Mutating a minibinder against Strongyloidea POP5

The target is POP5 from Strongyloidea nematodes, a protein subunit of the RNA-processing ribonucleases P and MRP.

Target sequence: MVKFKSRYILVEIESVSESKLSLTPTTLFACIAEKVGEFHGDFGFAFVKSGLAVKVVDGDVALIRVESSSEKFVTTVLPFITTVAGFEVTMRSLFIGRSIRACEKFLIRYRRNELHSLLRHAETGIEKKTILKALNSVSGKLSE

Starting binder, 66 residues: SMSPRERFLRMYEMAKEIYRRTGNPRAKLIVRAMEELLKLNMSDEMLEIFIEKHERYLEEKEEALQ

The predicted pose of the binder on its target:
């Protein structure tokens, strides 16, 4: 039946700190669930109970599974999450896909596009070499 | 008087200018959050909540540029 369909939200987490983020699925879930309840009340609580899961947190990227048609419970609260586990952050939905593979394909394109933009603005040979090396190792693989 | 959407867009331009001139990383985060709110076409009420949360900080940083 259609009511069991899932969607996957690919989320980028940006921090003011240059330190690598070390968020866990449990920490991110708690943060999102709290904000969903705050903003969406009883409907948010019902959604959190059975319609929300954080599948993967991989550094500055997270994969969130939501029940189809309930994506907005998550996407509407992301801009209002400013702190997670003591890190000052902004969270943005990059892509909503029907499968984890679709999100991985998008993430490869997204990362490649960002590196090409950085390469256009690189000022030194060292910067260019670093960026070109990164381009050779672009991955979108997400651990489940 | 300005609508919440007009106030939000004015604040968005201010945040972008602060980031462009100073590289302030928190201003960058605010700009990205504001872009997300525009993408989502959020209600005036939600835009007001965001404005009230960040406006004082941005105004302080804008004054420091004068």
């Amino acid at each position: 039946m259609v009511k069991f369909k899932s969607r996957y939200i690919l989320v980028e987490i940006e921090s003011v700190s240059e330190s690598k983020l070390s968020l866990t699925p449990t920490t991110l879930f708690a943060c999102i669930a709290e904000k969903v309840g705050e903003f969406h009340g009883d409907f948010g609580f019902a959604f959190v109970k059975s319609g929300l899961a954080v599948k993967v947190v991989d550094g500055d990227v997270a994969l969130i599974r939501v029940e189809s048609s309930s994506e907005k419970f998550v996407t509407t609260v992301l801009p209002f999450i400013t702190t997670v586990a003591g890190f000052e952050v902004t969270m943005r939905s990059l892509f909503i896909g029907r499968s984890i593979r679709a999100c991985e394909k998008f993430l490869i394109r997204y990362r490649r596009n960002e590196l090409h933009s950085l390469l256009r603005h690189a000022e030194t040979g060292i910067e260019k070499k670093t960026i070109l090396k990164a381009l050779n190792s672009v991955s979108g693989k997400l651990s489940e | 008087s300005m609508s919440p959407r007009e106030r939000f867009l004015r604040m968005y331009e201010m945040a972008k200018e602060i980031y462009r001139r100073t590289g302030n990383p928190r201003a960058k985060l605010i700009v990205r959050a504001m872009e997300e709110l525009l993408k989502l076409n959020m209600s005036d009420e939600m835009l007001e909540i965001f404005i009230e949360k960040h406006e004082r900080y941005l105004e302080e940083k804008e004054e420091a540029l004068q």

The site spans two surfaces of the target. Its strands and adjoining loops present Glu14, Val16 and the stretch from Glu88 to Ser93, while its helices present Phe39, Thr75, Thr76, Pro79 and Phe80. The binder meets them with its second and third helices and the loop between. All structures and outcomes here are predictions, with no binding measurements behind them. Each candidate is built on the current lead, initially the starting binder, and compared with it.

The first candidate, Glu35→Asp in the binder's second helix, is predicted to be very harmful. Glu35 only grazes target Arg92, and the shorter Asp has no steady contact. Binder Glu36 also loses a hydrogen bond to target Ser93. Aspartate's poorer fit to helices may contribute, since so marginal a contact hardly explains the drop.

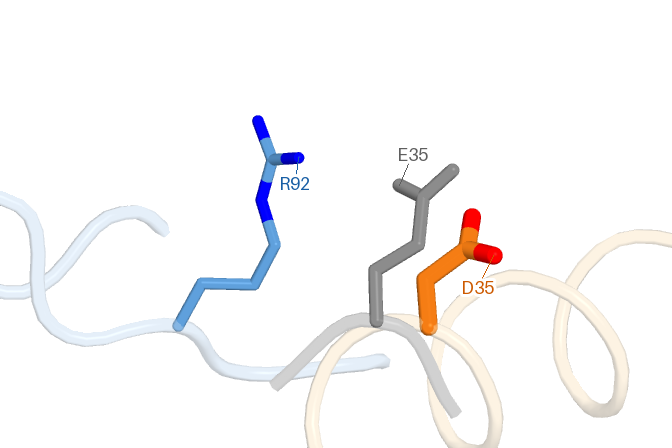
Glu35→Asp beside target Arg92, with the old side chain gray, the new one orange and target residues blue. The close-ups each come from a single predicted structure, whose polar contacts are dashed; some don't hold up in repeat predictions, and the text doesn't count them.

Phe50→Tyr, in the third helix, is a large predicted loss. Phe50 packs against target Phe80, whereas the Tyr candidate has no reliable placement on the target. The added hydroxyl may be hard to accommodate in a nonpolar contact.

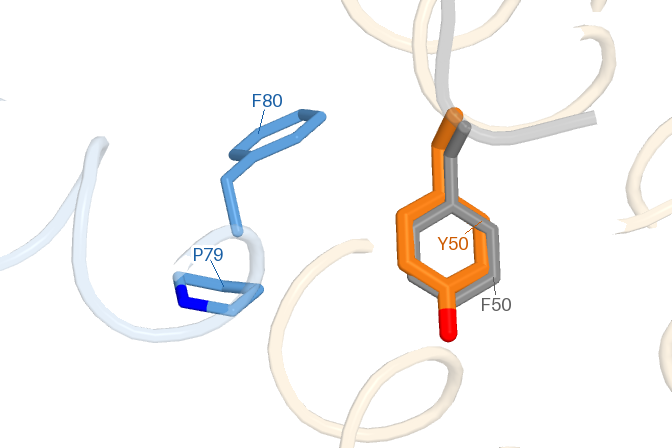
Phe50→Tyr with target Pro79 and Phe80.

Arg32→Asp comes out far behind in the prediction. Arg32 forms a salt bridge with target Glu14 and rests on Thr90 and Arg92, despite sharing the latter's charge. With Asp, the binding mode becomes uncertain, plausibly because a short acid can neither pair with Glu14 nor cover the same surface.

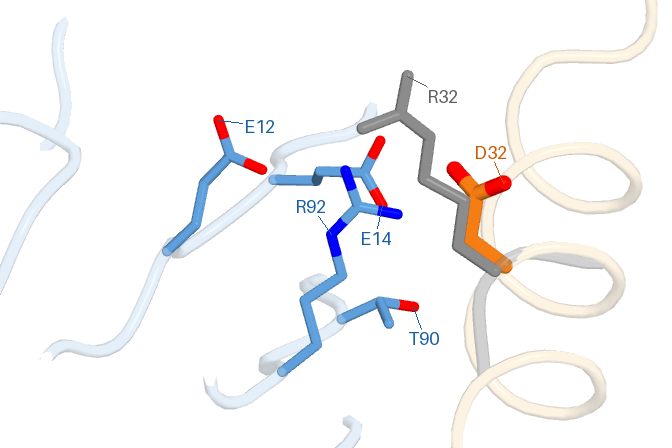
Arg32→Asp with target Glu12, Glu14, Thr90 and Arg92.

Combining Glu35→Asp with Phe50→Ile gives a large predicted loss. No dependable complex emerges. Ile removes the aromatic ring that meets target Phe80, but Asp35 is already costly alone, so the effect of Ile is unresolved.

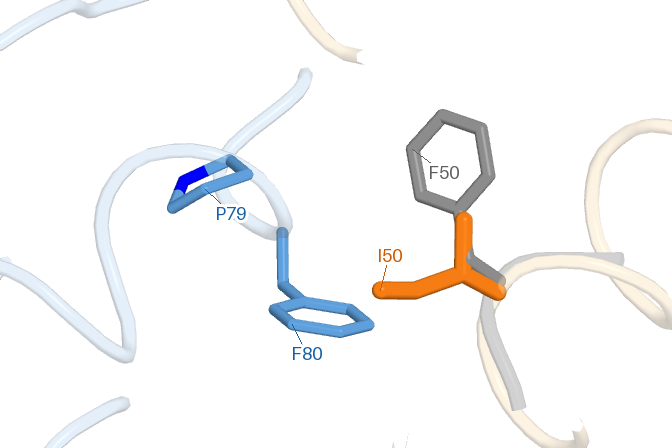
Phe50→Ile, laid onto the earlier design's pose, with target Pro79 and Phe80.

Ile30→Tyr, Phe50→Tyr and Lys53→His together are predicted to be very harmful. In the lead, Ile30 just brushes target Thr90 and Lys53 just brushes Thr82. The candidate cannot be placed with confidence, as with Tyr50 alone, so it says little about the other two mutations.

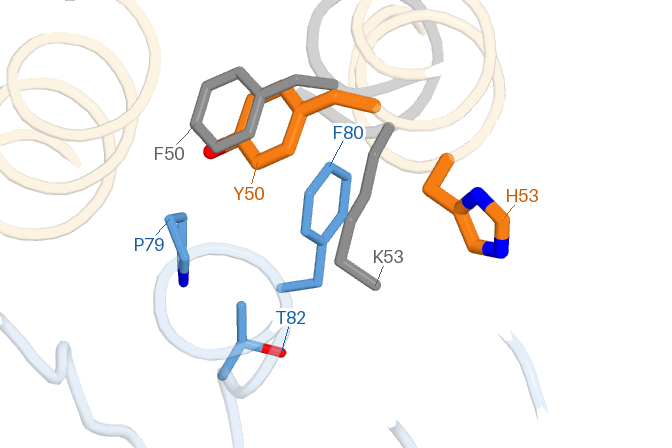
Phe50→Tyr and Lys53→His with target Pro79, Phe80 and Thr82.

The candidate with Lys28→Asn, Met46→Leu and His54→Tyr comes out behind in the prediction. Leu46 keeps methionine's packing on target Phe39 and Phe80. Tyr54 settles against Thr82, which His54 scarcely reaches, and binder Arg26 adds packing on Glu88. However, the neutral Asn28 gives up the salt bridge to target Glu14, a plausible cause that is not tested alone.

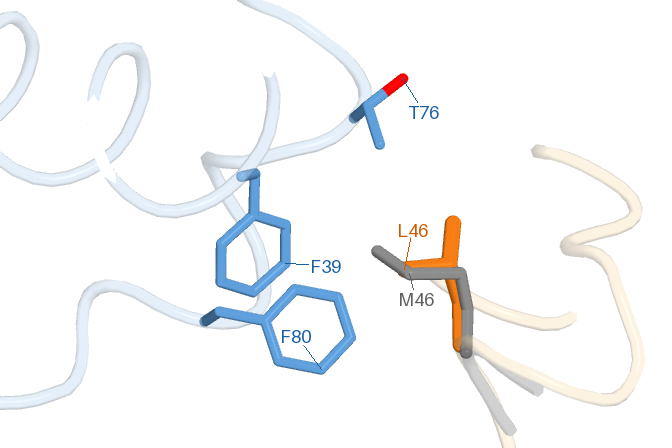
Met46→Leu with target Phe39, Thr76 and Phe80.

A large predicted loss follows Glu36→His, Lys39→Arg and Lys53→Ile. His36 still touches target Pro79 and Arg92 and hydrogen-bonds to Ser93, but lacks glutamate's bond to the Ser93 backbone. Arg39 keeps lysine's bond to that backbone, and Ile53 only skims Phe80 and Thr82. Binder Leu29 also loses its backbone hydrogen bond to target Thr90. Weaker bonding along this strand may matter, though no single mutation can be blamed.

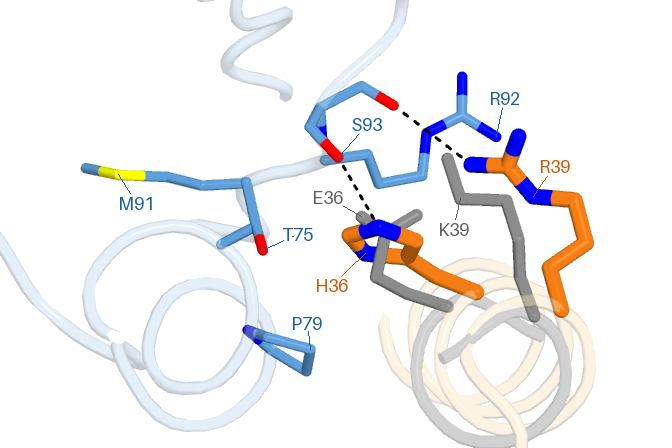
Glu36→His and Lys39→Arg with target Thr75, Pro79, Met91, Arg92 and Ser93.

Lys39→Gly is predicted to be very harmful, leaving the binder without a convincing pose. Glycine has no side chain to reach the backbone of target Ser93, and its flexibility may also loosen the end of the second helix.

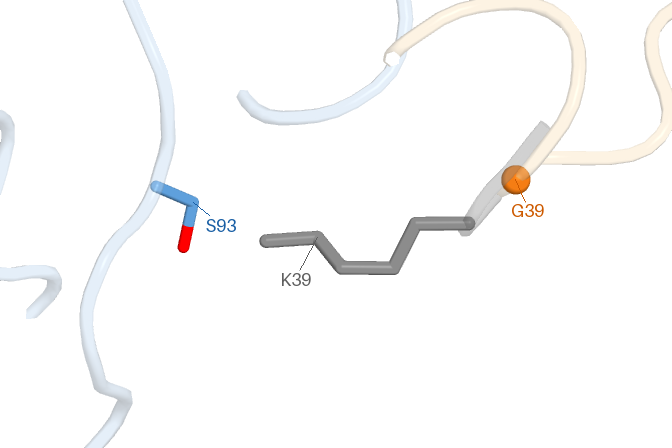
Lys39→Gly beside target Ser93.

With Leu29→Val and Phe50→Glu, the candidate falls far behind in the prediction. Its position on the target is unresolved. Leu29 lies across target Glu14, Val16, Glu88, Val89 and Thr90, a patch that the shorter Val may not fill, while Glu50 replaces the ring against Phe80 with a charge. Either change could be responsible.

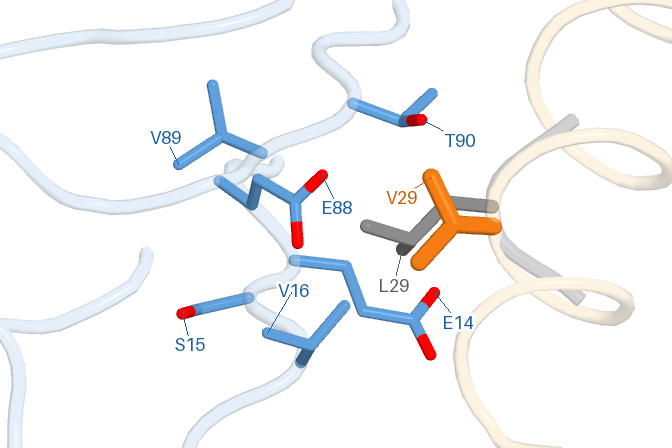
Leu29→Val, laid onto the earlier design's pose, with target Glu14, Ser15, Val16 and Glu88 to Thr90.

Lys39→Arg on its own is predicted to be helpful. Arg keeps the hydrogen bond to the backbone of target Ser93 and also bonds to its side chain, probably because the guanidinium group offers donors in several directions. The earlier loss in a candidate containing Arg39 therefore seems to come from its companions or the combination. This candidate becomes the current lead.

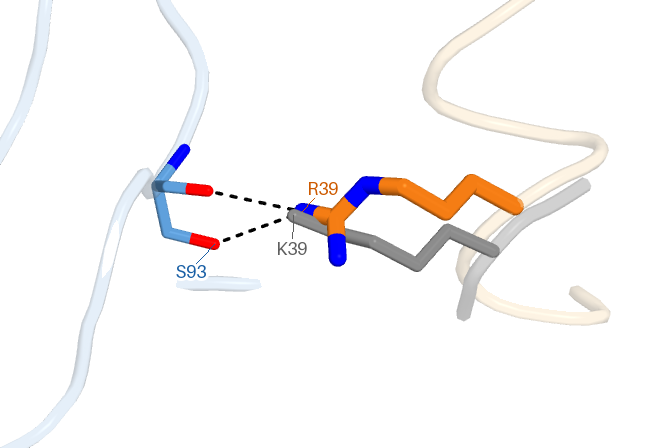
Lys39→Arg beside target Ser93.

Pro25→Lys with Arg26→Ser, at the start of the second helix, brings a predicted gain. Lys25 retains proline's packing on target Val16 and adds a salt bridge to Glu18. Arg26, salt-bridged to target Glu88 in the starting design, hardly touches it in the lead, whereas Ser26 hydrogen-bonds to it. Binder Leu29 picks up target Ser15, and Lys53 bonds to the Phe80 backbone, while target Thr90 loses its hydrogen bond with Leu29 and its packing with Arg32. The new polar pairings may outweigh those losses, and both mutations carry forward.

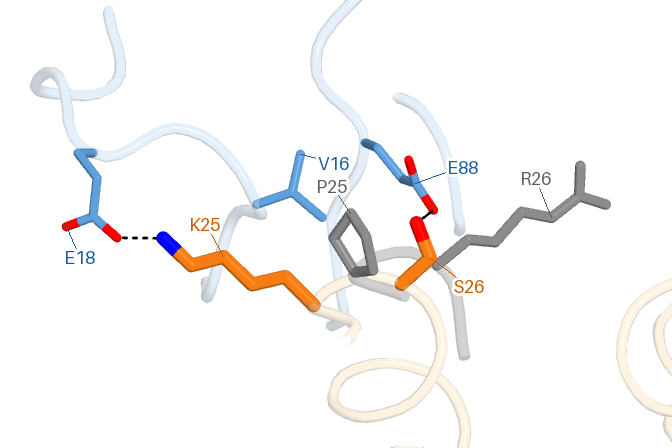
Pro25→Lys and Arg26→Ser with target Val16, Glu18 and Glu88.

Lys28→Leu, Leu40→Val and Met46→Glu are together predicted to be very harmful. No trustworthy arrangement is found. The mutations remove a charge paired with target Glu14, shorten the side chain on Thr75 and put an acid where methionine meets Phe39 and Phe80. Each could hurt, and their effects cannot be separated.

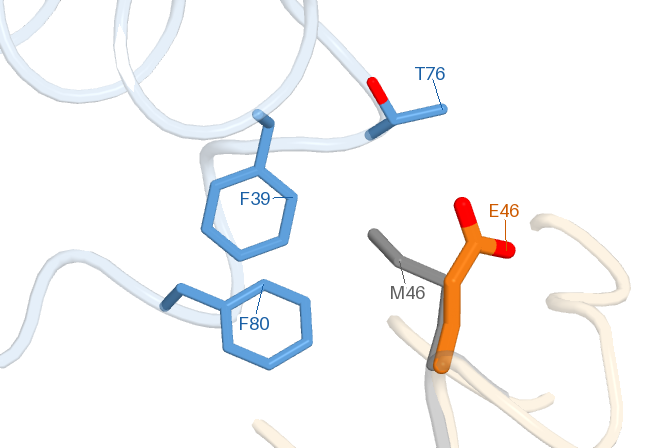
Met46→Glu with target Phe39, Thr76 and Phe80.

The set Ser26→Asn, Leu29→Thr and Arg32→Glu ends far behind in the prediction. The binder shifts, and Asn26 hydrogen-bonds to target Thr90 in place of Glu88. Thr29 touches only Glu14 and Thr90, a fraction of leucine's patch. Glu32 trades the salt bridge with target Glu14 for one with Arg92, but sits near the like charge of Glu12. Binder Lys25 leaves Val16 and Glu18, and Lys28 switches from Glu14 to Glu114. The new pairings apparently do not make up for the old ones.

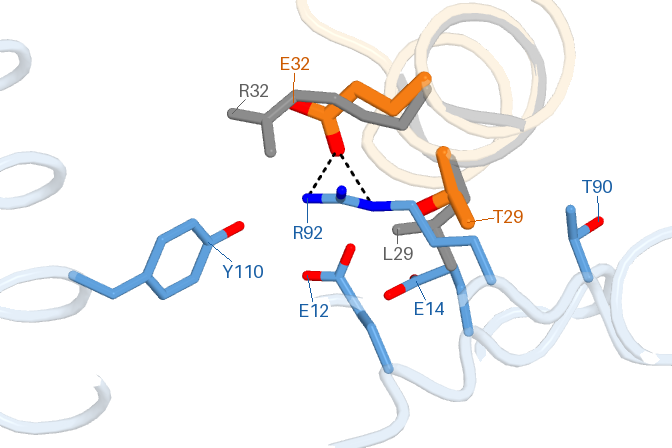
Leu29→Thr and Arg32→Glu, with the old binder laid onto the new pose, beside target Glu12, Glu14, Thr90, Arg92 and Tyr110.

Leu37→Ile, Asn41→Gly and Met42→Leu come out ahead in the prediction. Ile37 preserves the packing on target Pro79 and Phe80. In the binder's loop, position 41 has no steady contact before or after, while Leu42 touches Phe80 as well as methionine's partner, Thr76. Binder Leu40 gains target Pro79, and Met46 gains Thr76. Binder Arg32 no longer crowds the like charge of Arg92, although Lys53 loses its bond to Phe80. Fuller nonpolar packing is a likely explanation, perhaps aided by glycine easing the turn. All three pass into the current lead as a group.

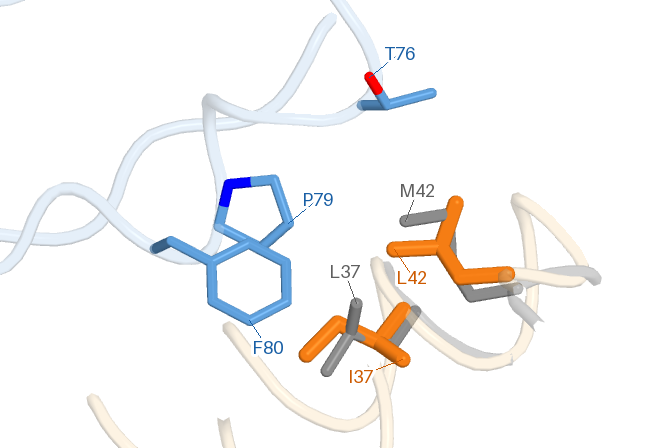
Leu37→Ile and Met42→Leu with target Thr76, Pro79 and Phe80.

Leu29→Arg, Met46→Ile and Phe50→Tyr produce a large predicted loss. The complex is too uncertain to assign contacts. Arg replaces the leucine spread over the target's strands, Ile alters the contact with Phe39, Thr76 and Phe80, and Tyr50 has already been costly alone, so the cause remains open.

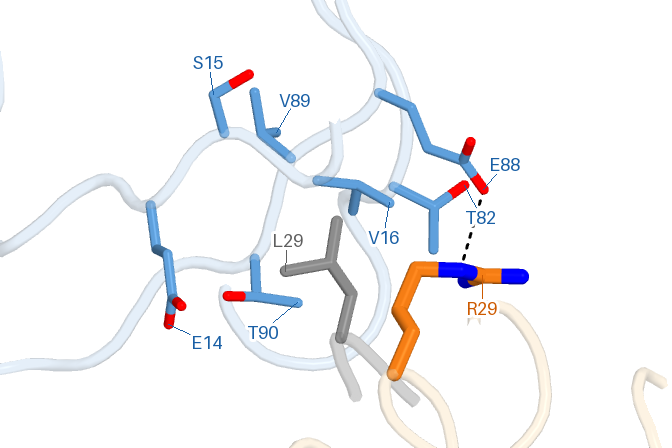
Leu29→Arg with target Glu14, Ser15, Val16, Thr82 and Glu88 to Thr90.

Met46→Leu with Lys53→Thr is predicted to be harmless, with essentially no change. Leu46 holds target Phe39 but lets go of Thr76 and Phe80. Thr53 makes no steady contact, removing a like-charge encounter with target Lys35, while binder Arg32 again approaches Arg92. These effects may cancel, and the current lead stays.

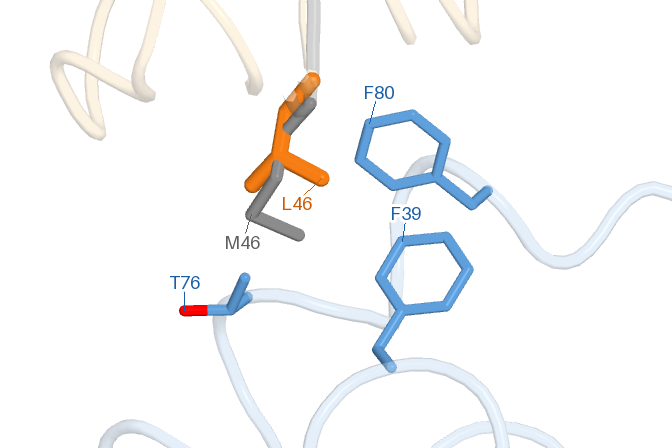
Met46→Leu with target Phe39, Thr76 and Phe80.

The best design overall carries Pro25→Lys, Arg26→Ser, Leu37→Ile, Lys39→Arg, Asn41→Gly and Met42→Leu. It comes out far ahead of the start in the prediction, with a confidently modelled interface.

Final sequence: SMSPRERFLRMYEMAKEIYRRTGNKSAKLIVRAMEEILRLGLSDEMLEIFIEKHERYLEEKEEALQ

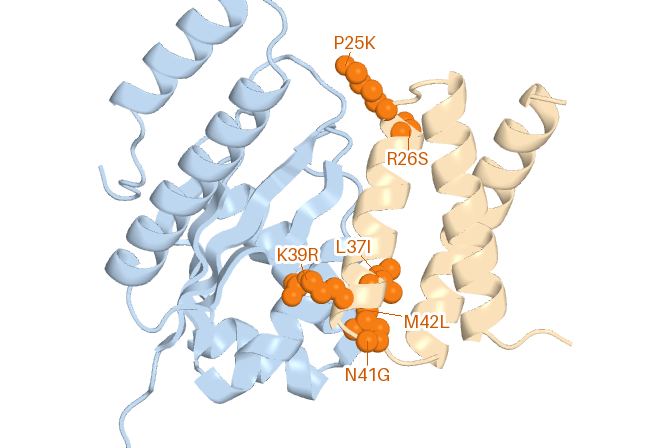
The whole final complex, with the target pale blue, the binder pale orange and side chains that differ from the start as orange spheres.

Along the target's strands and loops, the predictions favor a leucine at binder position 29 surrounded by polar partners for the target's acids: Lys25 for Glu18, Ser26 for Glu88, and Lys28 and Arg32 for Glu14. At target Ser93, they favor Glu36 bonding to the backbone and Arg39 bonding to both backbone and side chain. Over the target's helices, they favor nonpolar side chains, with binder Ile37, Leu42, Met46, Ile49 and Phe50 gathered around Phe80, and Leu40 covering Thr75 and Pro79. Leucine at 46 appears tolerable, at least alongside Thr53.

The clearest changes to avoid in the binder, each predicted to be very harmful alone, are Asp at 32 or 35, Gly at 39 and Tyr at 50. The predictions also disfavor replacing Leu29 or Glu36, removing the charge at 28, or putting acids at 46 or 50 against the target's aromatic patch, though that evidence comes only from combined mutations.